Sequence variants of a 94-residue minibinder against archaeal ribosomal protein L30

The target is the 50S ribosomal protein L30 from Archaea, a component of the large ribosomal subunit; the sequence used here may be one domain of it. No laboratory measurements enter this account: the structures and the binding effects are all computational predictions.

Target sequence, 50S ribosomal protein L30: MKCIAVVRVRGLFSNPPDVRKTMECLKLKKVNSCNLFADTPQNLGMLNLVRDFVAFGEVSKETVTALLAKRGKSEKGKLSLVSNEKEIAAFAAKAHENPKALVELGISTPFFLSPPAGGYDETKFKYPKGALGRRADMDKLLKAMLRI

Starting design, a 94-residue minibinder: GVEEIKERYKERISELSKEFGLDDEDFVDIFQEAADDPDIDLKEFLEMVKAQARANFMEQTGDKEEIKRRVEKFMKKMREIYEEYLEEMKEELS

Folding the sequences together gives this model.
């Protein structure tokens, strides 16, 4: 089971109803919002349905750690302020193994990221020509959006 | 206090967003994130707001020049509001 990160890259003029509904299910209502999913056939099917509007791909445990350290929030507040580095790494390891663990850990989803440093590649085209769809370099994209 | 200031500026951002026909929740959420995270500076806040505003206007019209004009107007007013917020917070924390 692989951990897939998904980021909403673009808005739409005239959203298809099934795309809009799927984006809501993925919690990707805002541009630059990010969520994590296991690579189940069901999740990959939803991601493929919205592939013209998102970037997604496998991410490493180190990237999930950076995501939680920079943008992680719980009921107690921002994770970097209420948890130490070891605790955050442990949360990231559980979420990387199974993204549903975020709910059990009380960590809010989605994550609201900044636009990537240096900008997206062309937002009308799919990877590798542009920003959209399944990407092999998702770790690089997220690091640019976390400004690290 | 600090929380009162944040609530007043949430309302101002909500009012501005509605004035432009935008879903105010999108921009109030971005403001809250920036207000609660000292690592998010003015430049980064505005980049987040601009990306969201462009996306929202694109959902309303396909006219690229109109989108550009609306984004420019919205961002000018949003910058003014956030700069006032930062100044008021500076006074409160001094």
């Amino acid at each position: 089971m692989k951990c897939i990160a998904v980021v909403r890259v673009r808005g739409l003029f005239s959203n298809p109803p099934d795309v809009r509904k799927t984006m809501e299910c993925l919690k990707l209502k805002k541009v630059n919002s990010c969520n994590l999913f296991a690579d189940t056939p069901q999740n990959l099917g939803m991601l493929n349905l919205v592939r013209d509007f998102v970037a997604f791909g496998e991410v490493s445990k180190e990237t999930v750690t950076a995501l939680l350290a920079k943008r992680g929030k719980s009921e107690k507040g921002k994770l970097s302020l209420v948890s130490n580095e070891k605790e955050i790494a442990a949360f990231a390891a559980k979420a990387h193994e199974n993204p549903k663990a975020l709910v059990e850990l009380g960590i809010s989803t989605p994550f609201f990221l900044s636009p990537p440093a240096g900008g997206y590649d062309e937002t009308k085209f799919k990877y590798p020509k542009g920003a959209l769809g399944r990407r092999a370099d998702m770790d690089k994209l997220l690091k640019a959006m976390l400004r690290i | 206090g600090v929380e009162e200031i944040k609530e007043r500026y949430k309302e101002r951002i909500s009012e501005l967003s509605k004035e432009f026909g935008l879903d105010d929740e999108d921009f109030v959420d971005i403001f809250q994130e920036a207000a609660d995270d000292p690592d998010i500076d003015l430049k980064e806040f505005l980049e987040m707001v601009k990306a969201q505003a462009r996306a929202n206007f694109m959902e309303q019209t396909g006219d690229k020049e109109e989108i550009k004009r609306r984004v420019e107007k919205f961002m000018k007013k949003m910058r003014e509001i956030y700069e006032e917020y930062l100044e008021e917070m500076k006074e409160e924390l001094s």

The starting design is a helical protein that is modelled with helices 2 and 3, and the loop between them, against the target. The facing surface is rich in positive charge, with the target's K29, K30, K70, R71, K73, K78 and R147 all nearby, and it also offers an uncharged patch around F112, L113, S114 and P115. The binder meets the charge with acids. On helix 2, D29 pairs with the target's K30 and E33 with K73; in the loop, D37 pairs with R71 and K78, while I40 lies against R71. On helix 3, E44 forms a salt bridge with R71 and a hydrogen bond to S114, E47 pairs with R147 and rests on P115, and M48 covers S114. Further along the same helix, the Q52 side chain hydrogen-bonds to the backbone of V31 and E59 lies against L12. This design is the first template, and each candidate below is compared with the template current at that point.

The first candidate carries the mutation Q52Y, on helix 3 of the binder. It is a poorer predicted binder than the template, which stays unchanged. In the template, Q52 lies along the target's K30 and hydrogen-bonds to the backbone of V31. The model does not place Y52 reliably, so its new contacts cannot be read. A plausible reason for the loss is that the bulkier aromatic ring does not fit where the smaller amide did.

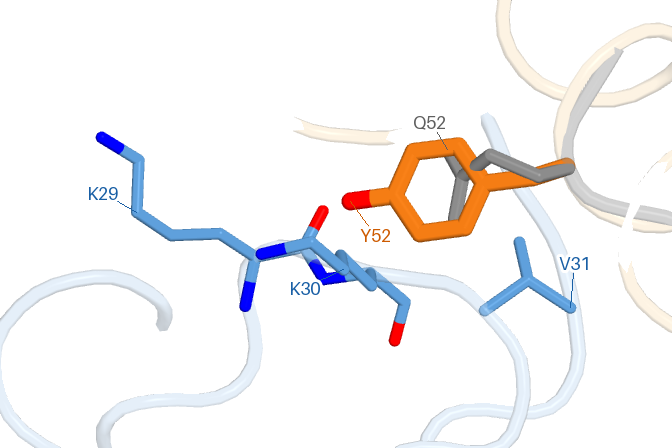
Close-up of Q52Y laid onto the earlier design's pose, with the old side chain gray, the new one orange and the target's K29, K30 and V31 blue. Throughout, dashed lines are the polar contacts of just the one model drawn; only those that persist from model to model count as bonds in the text.

The next candidate combines E25Y, on helix 2, with Q60D, on helix 3. Together they are predicted to be strongly deleterious, and the template is kept. E25 has only a slight contact with the target's K30, and Q60 has no steady one. Neither new residue is placed with confidence, so the contacts do not explain the size of the drop, nor can it be assigned to one mutation.

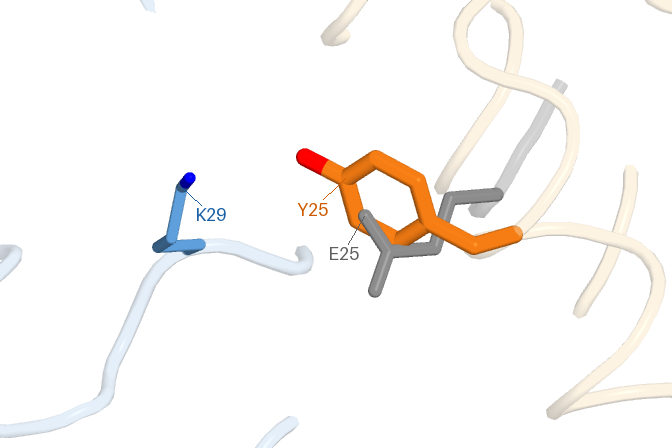
Close-up of E25Y, with the target's K29.

E33M changes a single residue on helix 2. The mutation is predicted to strengthen binding, and the candidate becomes the new template. E33 forms a salt bridge with the target's K73; M33 gives that up and lies against F112 instead. The likely gain is a nonpolar side chain meeting an aromatic one, which here seems to outweigh the lost charge pair.

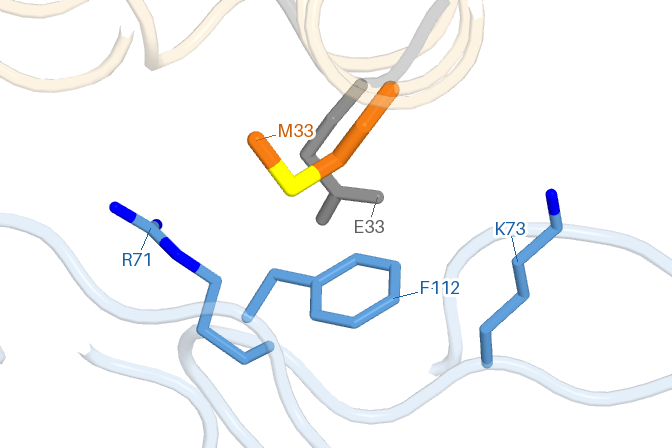
Close-up of E33M, with the target's R71, K73 and F112.

D39Y, in the loop after helix 2, is then joined with E47L, on helix 3. The modelled interaction gets much weaker, so the template stands. Both original residues are acids with basic partners: D39 pairs with the target's K78, and E47 pairs with R147 while resting on P115. The pose of the variant is uncertain, but removing two negative charges from a basic surface probably contributes to the loss.

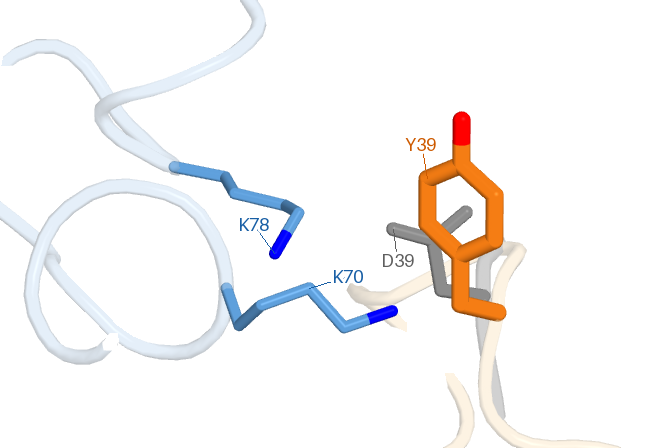
Close-up of D39Y laid onto the earlier design's pose, with the target's K70 and K78.

E47L appears again in the following candidate, this time with D36Y, near the end of helix 2. The pair is expected to hurt binding, and the template does not change. L47 keeps its contact with the target's P115 but cannot form the salt bridge with R147. Y36 finds no steady partner where D36 had grazed K73, and the unmutated D39 loses its salt bridge with K78. The outcome fits a loss of charge pairing, though the two mutations cannot be separated.

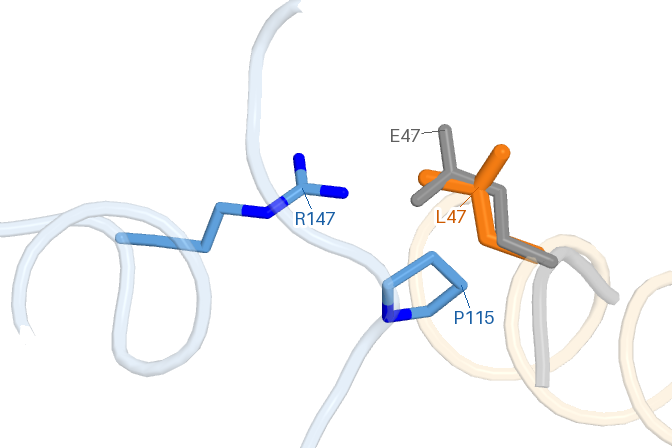
Close-up of E47L, with the target's P115 and R147.

Another candidate joins M33V, on helix 2, with E44W, on helix 3. It is a far poorer predicted binder, and the template is retained. M33 covers the target's F112, while E44 holds R71 by a salt bridge and S114 by a hydrogen bond. No reliable placement is available for either replacement. Tryptophan has no negative charge to offer R71, which may account for part of the drop; the share due to the shorter valine is unknown.

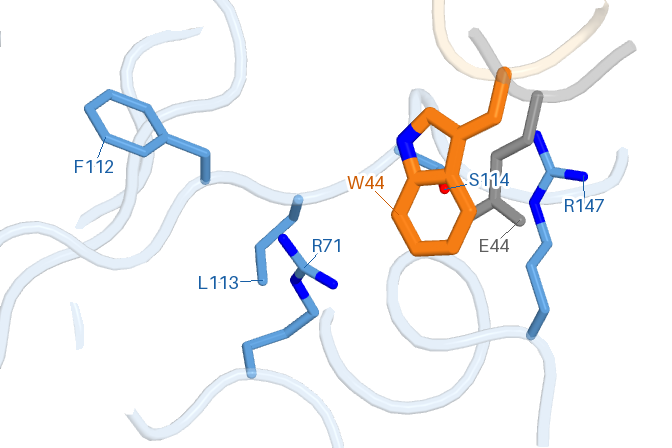
Close-up of E44W, with the target's R71, F112, L113, S114 and R147.

M33E restores the original glutamate on helix 2 and is paired with M58G, on helix 3. The combination is predicted to be neutral, leaving the template as it was. E33 regains its salt bridge with the target's K73 and still lies against F112, and D26 gains contact with K30, while M48 moves off F112. Position 58 only brushes F13 before and after. The regained charge pair may offset the lost nonpolar contact, but the accompanying glycine prevents a clean comparison of the two residues at position 33.

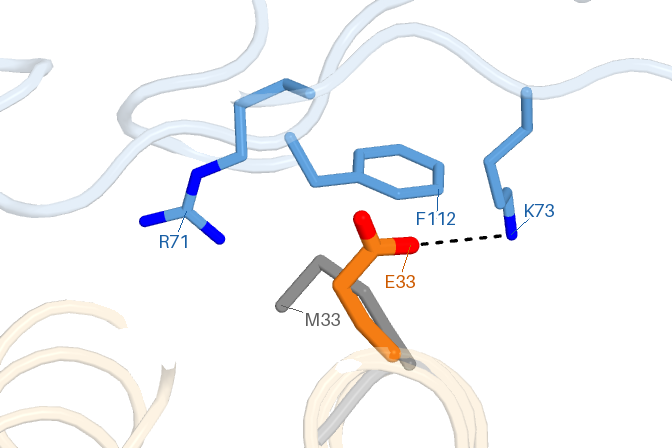
Close-up of M33E, with the target's R71, K73 and F112.

D26E, on helix 2, and D37N, in the loop, are tried together. The modelled interaction gets weaker, and the template remains in place. E26 gains contact with the target's K30, but N37 replaces a salt bridge with K78 by a hydrogen bond. Around them, D39 exchanges K78 for K70 and R71, E44 reaches R147, and M48 leaves F112. Losing the charge at position 37 is a reasonable, unproven explanation, since asparagine is neutral.

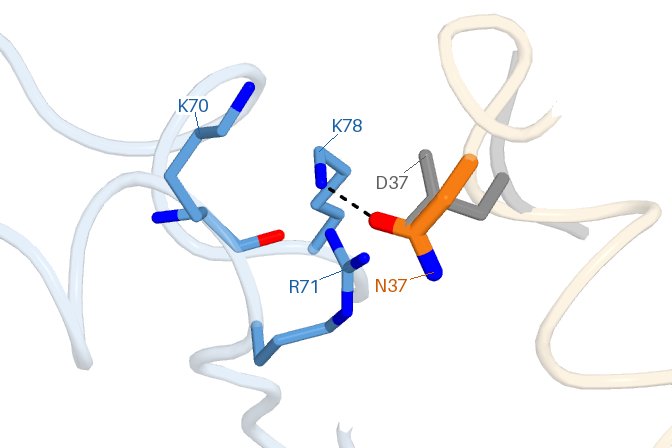
Close-up of D37N, with the target's K70, R71 and K78.

M33N, on helix 2, is combined with E47Q, on helix 3. This pair is predicted to weaken binding severely, and the template is not replaced. M33 supplies nonpolar contact with the target's F112, and E47 pairs with R147 and rests on P115. The new residues have no trustworthy pose. Still, one mutation puts a polar group beside an aromatic ring and the other removes a charge facing an arginine, so either could be harmful.

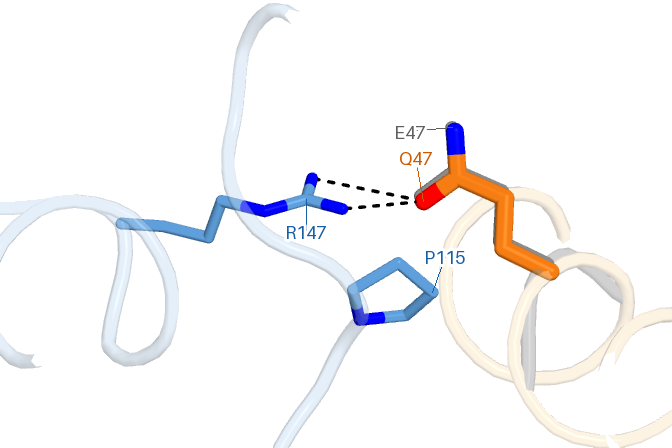
Close-up of E47Q, with the target's P115 and R147.

D41P, in the loop, comes with Q52N, on helix 3. The candidate is a better predicted binder and becomes the template. At the mutated positions little changes: residue 41 has no steady contact before or after, and N52 keeps both its contact with the target's K30 and V31 and the side-chain hydrogen bond to the backbone of V31. Elsewhere, E44 adds a salt bridge with R147 and D26 gains contact with K30, while D39 loses K78. The added pairing at R147 may help, but the contacts do not show which mutation brings it about.

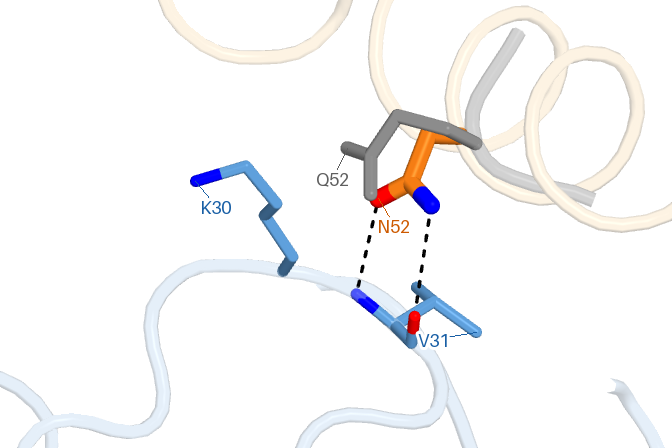
Close-up of Q52N, with the target's K30 and V31.

D26L and I30L both alter helix 2. Together they are expected to hurt, and the template is left alone. D26 forms a salt bridge with the target's K29 and lies against K30; L26 keeps only the second contact. Residue 30 rests on K30 in either form, and E25 loses its own salt bridge with K29. The loss of negative charge near K29 is the likeliest reason.

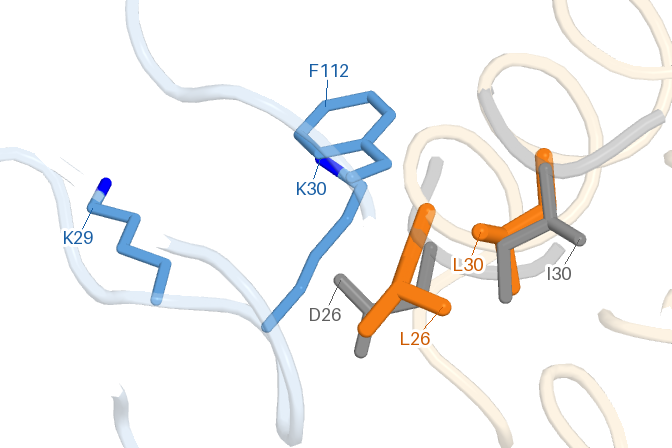
Close-up of D26L and I30L, with the target's K29, K30 and F112.

E25P, on helix 2, is joined by E44A, on helix 3. The pair is predicted to be highly deleterious, and the template holds. P25 loses the salt bridge with the target's K29. A44 loses those with R71 and R147, along with the hydrogen bond to S114, and merely skims P115 and R147. M33 gains contact with R71 and L113 and D37 pairs with K70, but D29 leaves K30 and D37 leaves K78. Alanine's small, uncharged side chain cannot replace what E44 provides, which probably matters, although proline within a helix may also do damage.

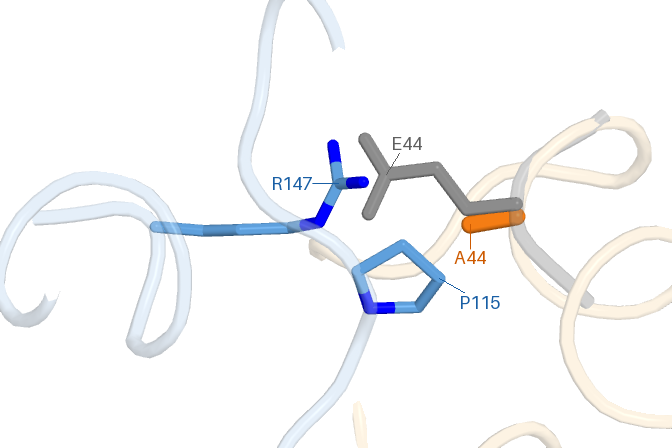
Close-up of E44A, with the old binder laid onto the new pose and the target's P115 and R147.

D26E returns on helix 2, now with E47Y on helix 3. The candidate is a much poorer predicted binder, so the template persists. D26 pairs with the target's K29, and E47 pairs with R147 while resting on P115. Neither replacement has a dependable pose. Glutamate preserves the charge at position 26 and tyrosine removes it at 47, so suspicion falls more on E47Y, without proof.

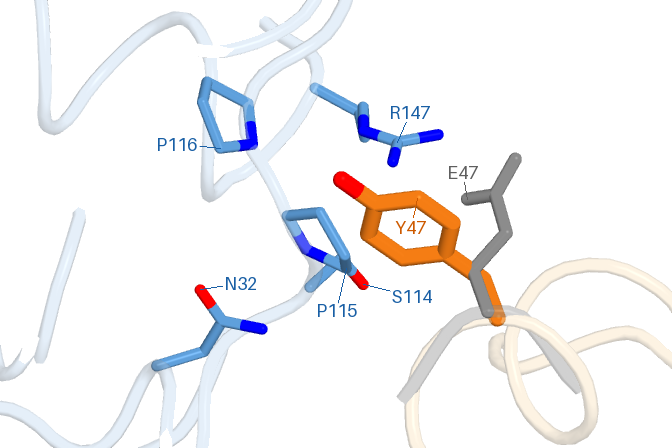
Close-up of E47Y laid onto the earlier design's pose, with the target's N32, S114, P115, P116 and R147.

A51Q and N52D are neighbouring mutations on helix 3. Binding is predicted to weaken greatly, and the template is unaltered. A51 sits against the target's V31, and N52 touches K30 and V31 while hydrogen-bonding to the V31 backbone. The model is unsure where the new side chains go. A larger polar residue in place of a small one at 51 may be crowded, but the contribution of each mutation is unresolved.

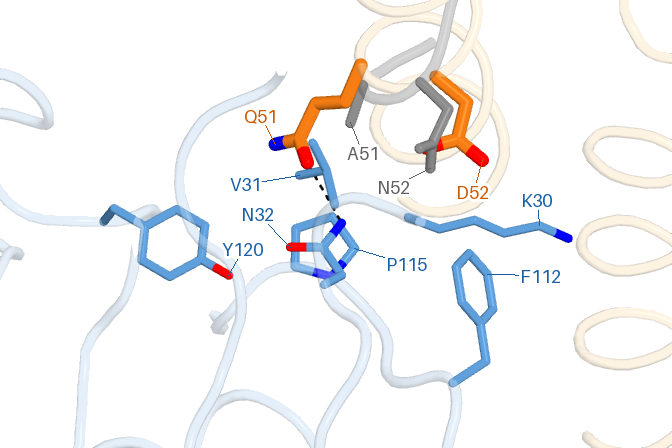
Close-up of A51Q and N52D, with the target's K30, V31, N32, F112, P115 and Y120.

I30L, on helix 2, is tested again, here with I40L, in the loop. The pair is predicted to be beneficial, and the candidate becomes the template. L30 keeps its contact with the target's K30 and adds F112, whereas L40 only lightly meets R71 and S114, where I40 had rested more firmly on R71. D37 also gains a salt bridge with R71. The extra nonpolar contact at F112 is a likely source of the gain, though I40L cannot be excluded.

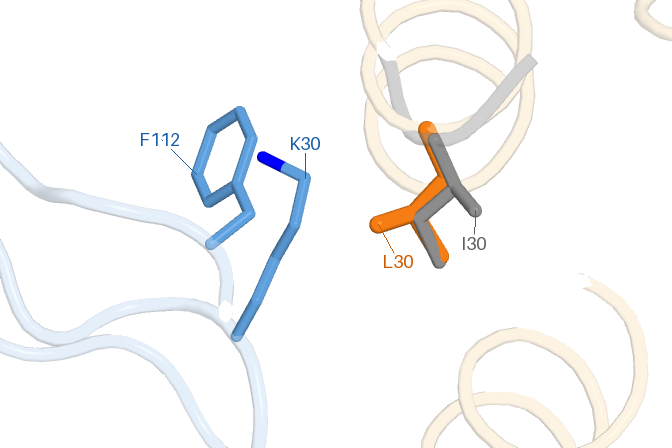
Close-up of I30L, with the target's K30 and F112.

This last candidate is the best design overall, and it is predicted to bind far better than the starting design. It carries I30L, E33M, I40L, D41P and Q52N.

Final design, the best predicted binder: GVEEIKERYKERISELSKEFGLDDEDFVDLFQMAADDPDLPLKEFLEMVKANARANFMEQTGDKEEIKRRVEKFMKKMREIYEEYLEEMKEELS

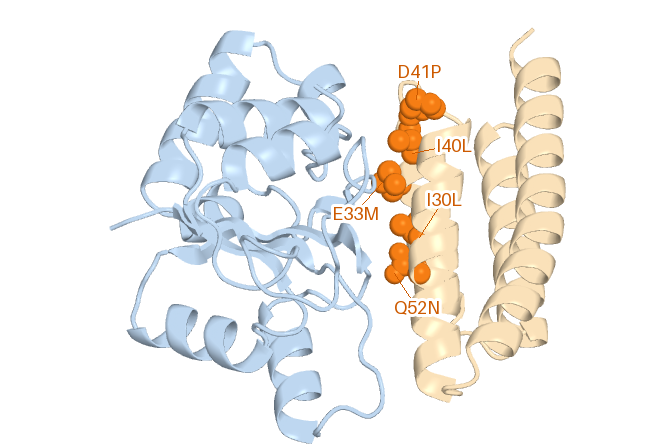
The whole final complex, with the target pale blue, the binder pale orange and the side chains that differ from the start shown as orange spheres.

The predictions favor a binder that sets acids against the target's basic residues and keeps nonpolar side chains for F112 and its surroundings. In the final model, D23, E25 and D26 pair with K29, D29 with K30, D36 with K73, and D37 with R71 and K78. On helix 3, E44 reaches R71, R147 and S114, and E47 holds R147 while resting on P115. Every candidate that replaces E44 or E47 is predicted to lose, whether the newcomer is aromatic, aliphatic, small or a neutral amide. All of these came with a second mutation, so the pattern is consistent but not isolated. Neutral replacements at D26, D37 and D39 also appear only in losing pairs, and are best avoided.

Around F112, flexible nonpolar side chains look suitable. M33 is favored over the original glutamate when tested alone, but restoring glutamate alongside M58G is neutral, so the preference is modest; valine and asparagine occur there only in strongly losing pairs. L30 reaches F112 in the final model, yet leucine at that position also appears in a losing pair with D26L, so its benefit depends on context or on its partner. M48 adds contact with F112, L113 and S114.

Near V31, the favored side chain at position 52 is a compact amide that hydrogen-bonds to the target's backbone. Tyrosine there is unfavorable by itself, and aspartate fails in company with A51Q, which leaves a small residue at 51 as the safer choice. The predictions therefore advise keeping the acids that already have basic partners, adding nonpolar contact where F112 is within reach, and avoiding bulk beside V31.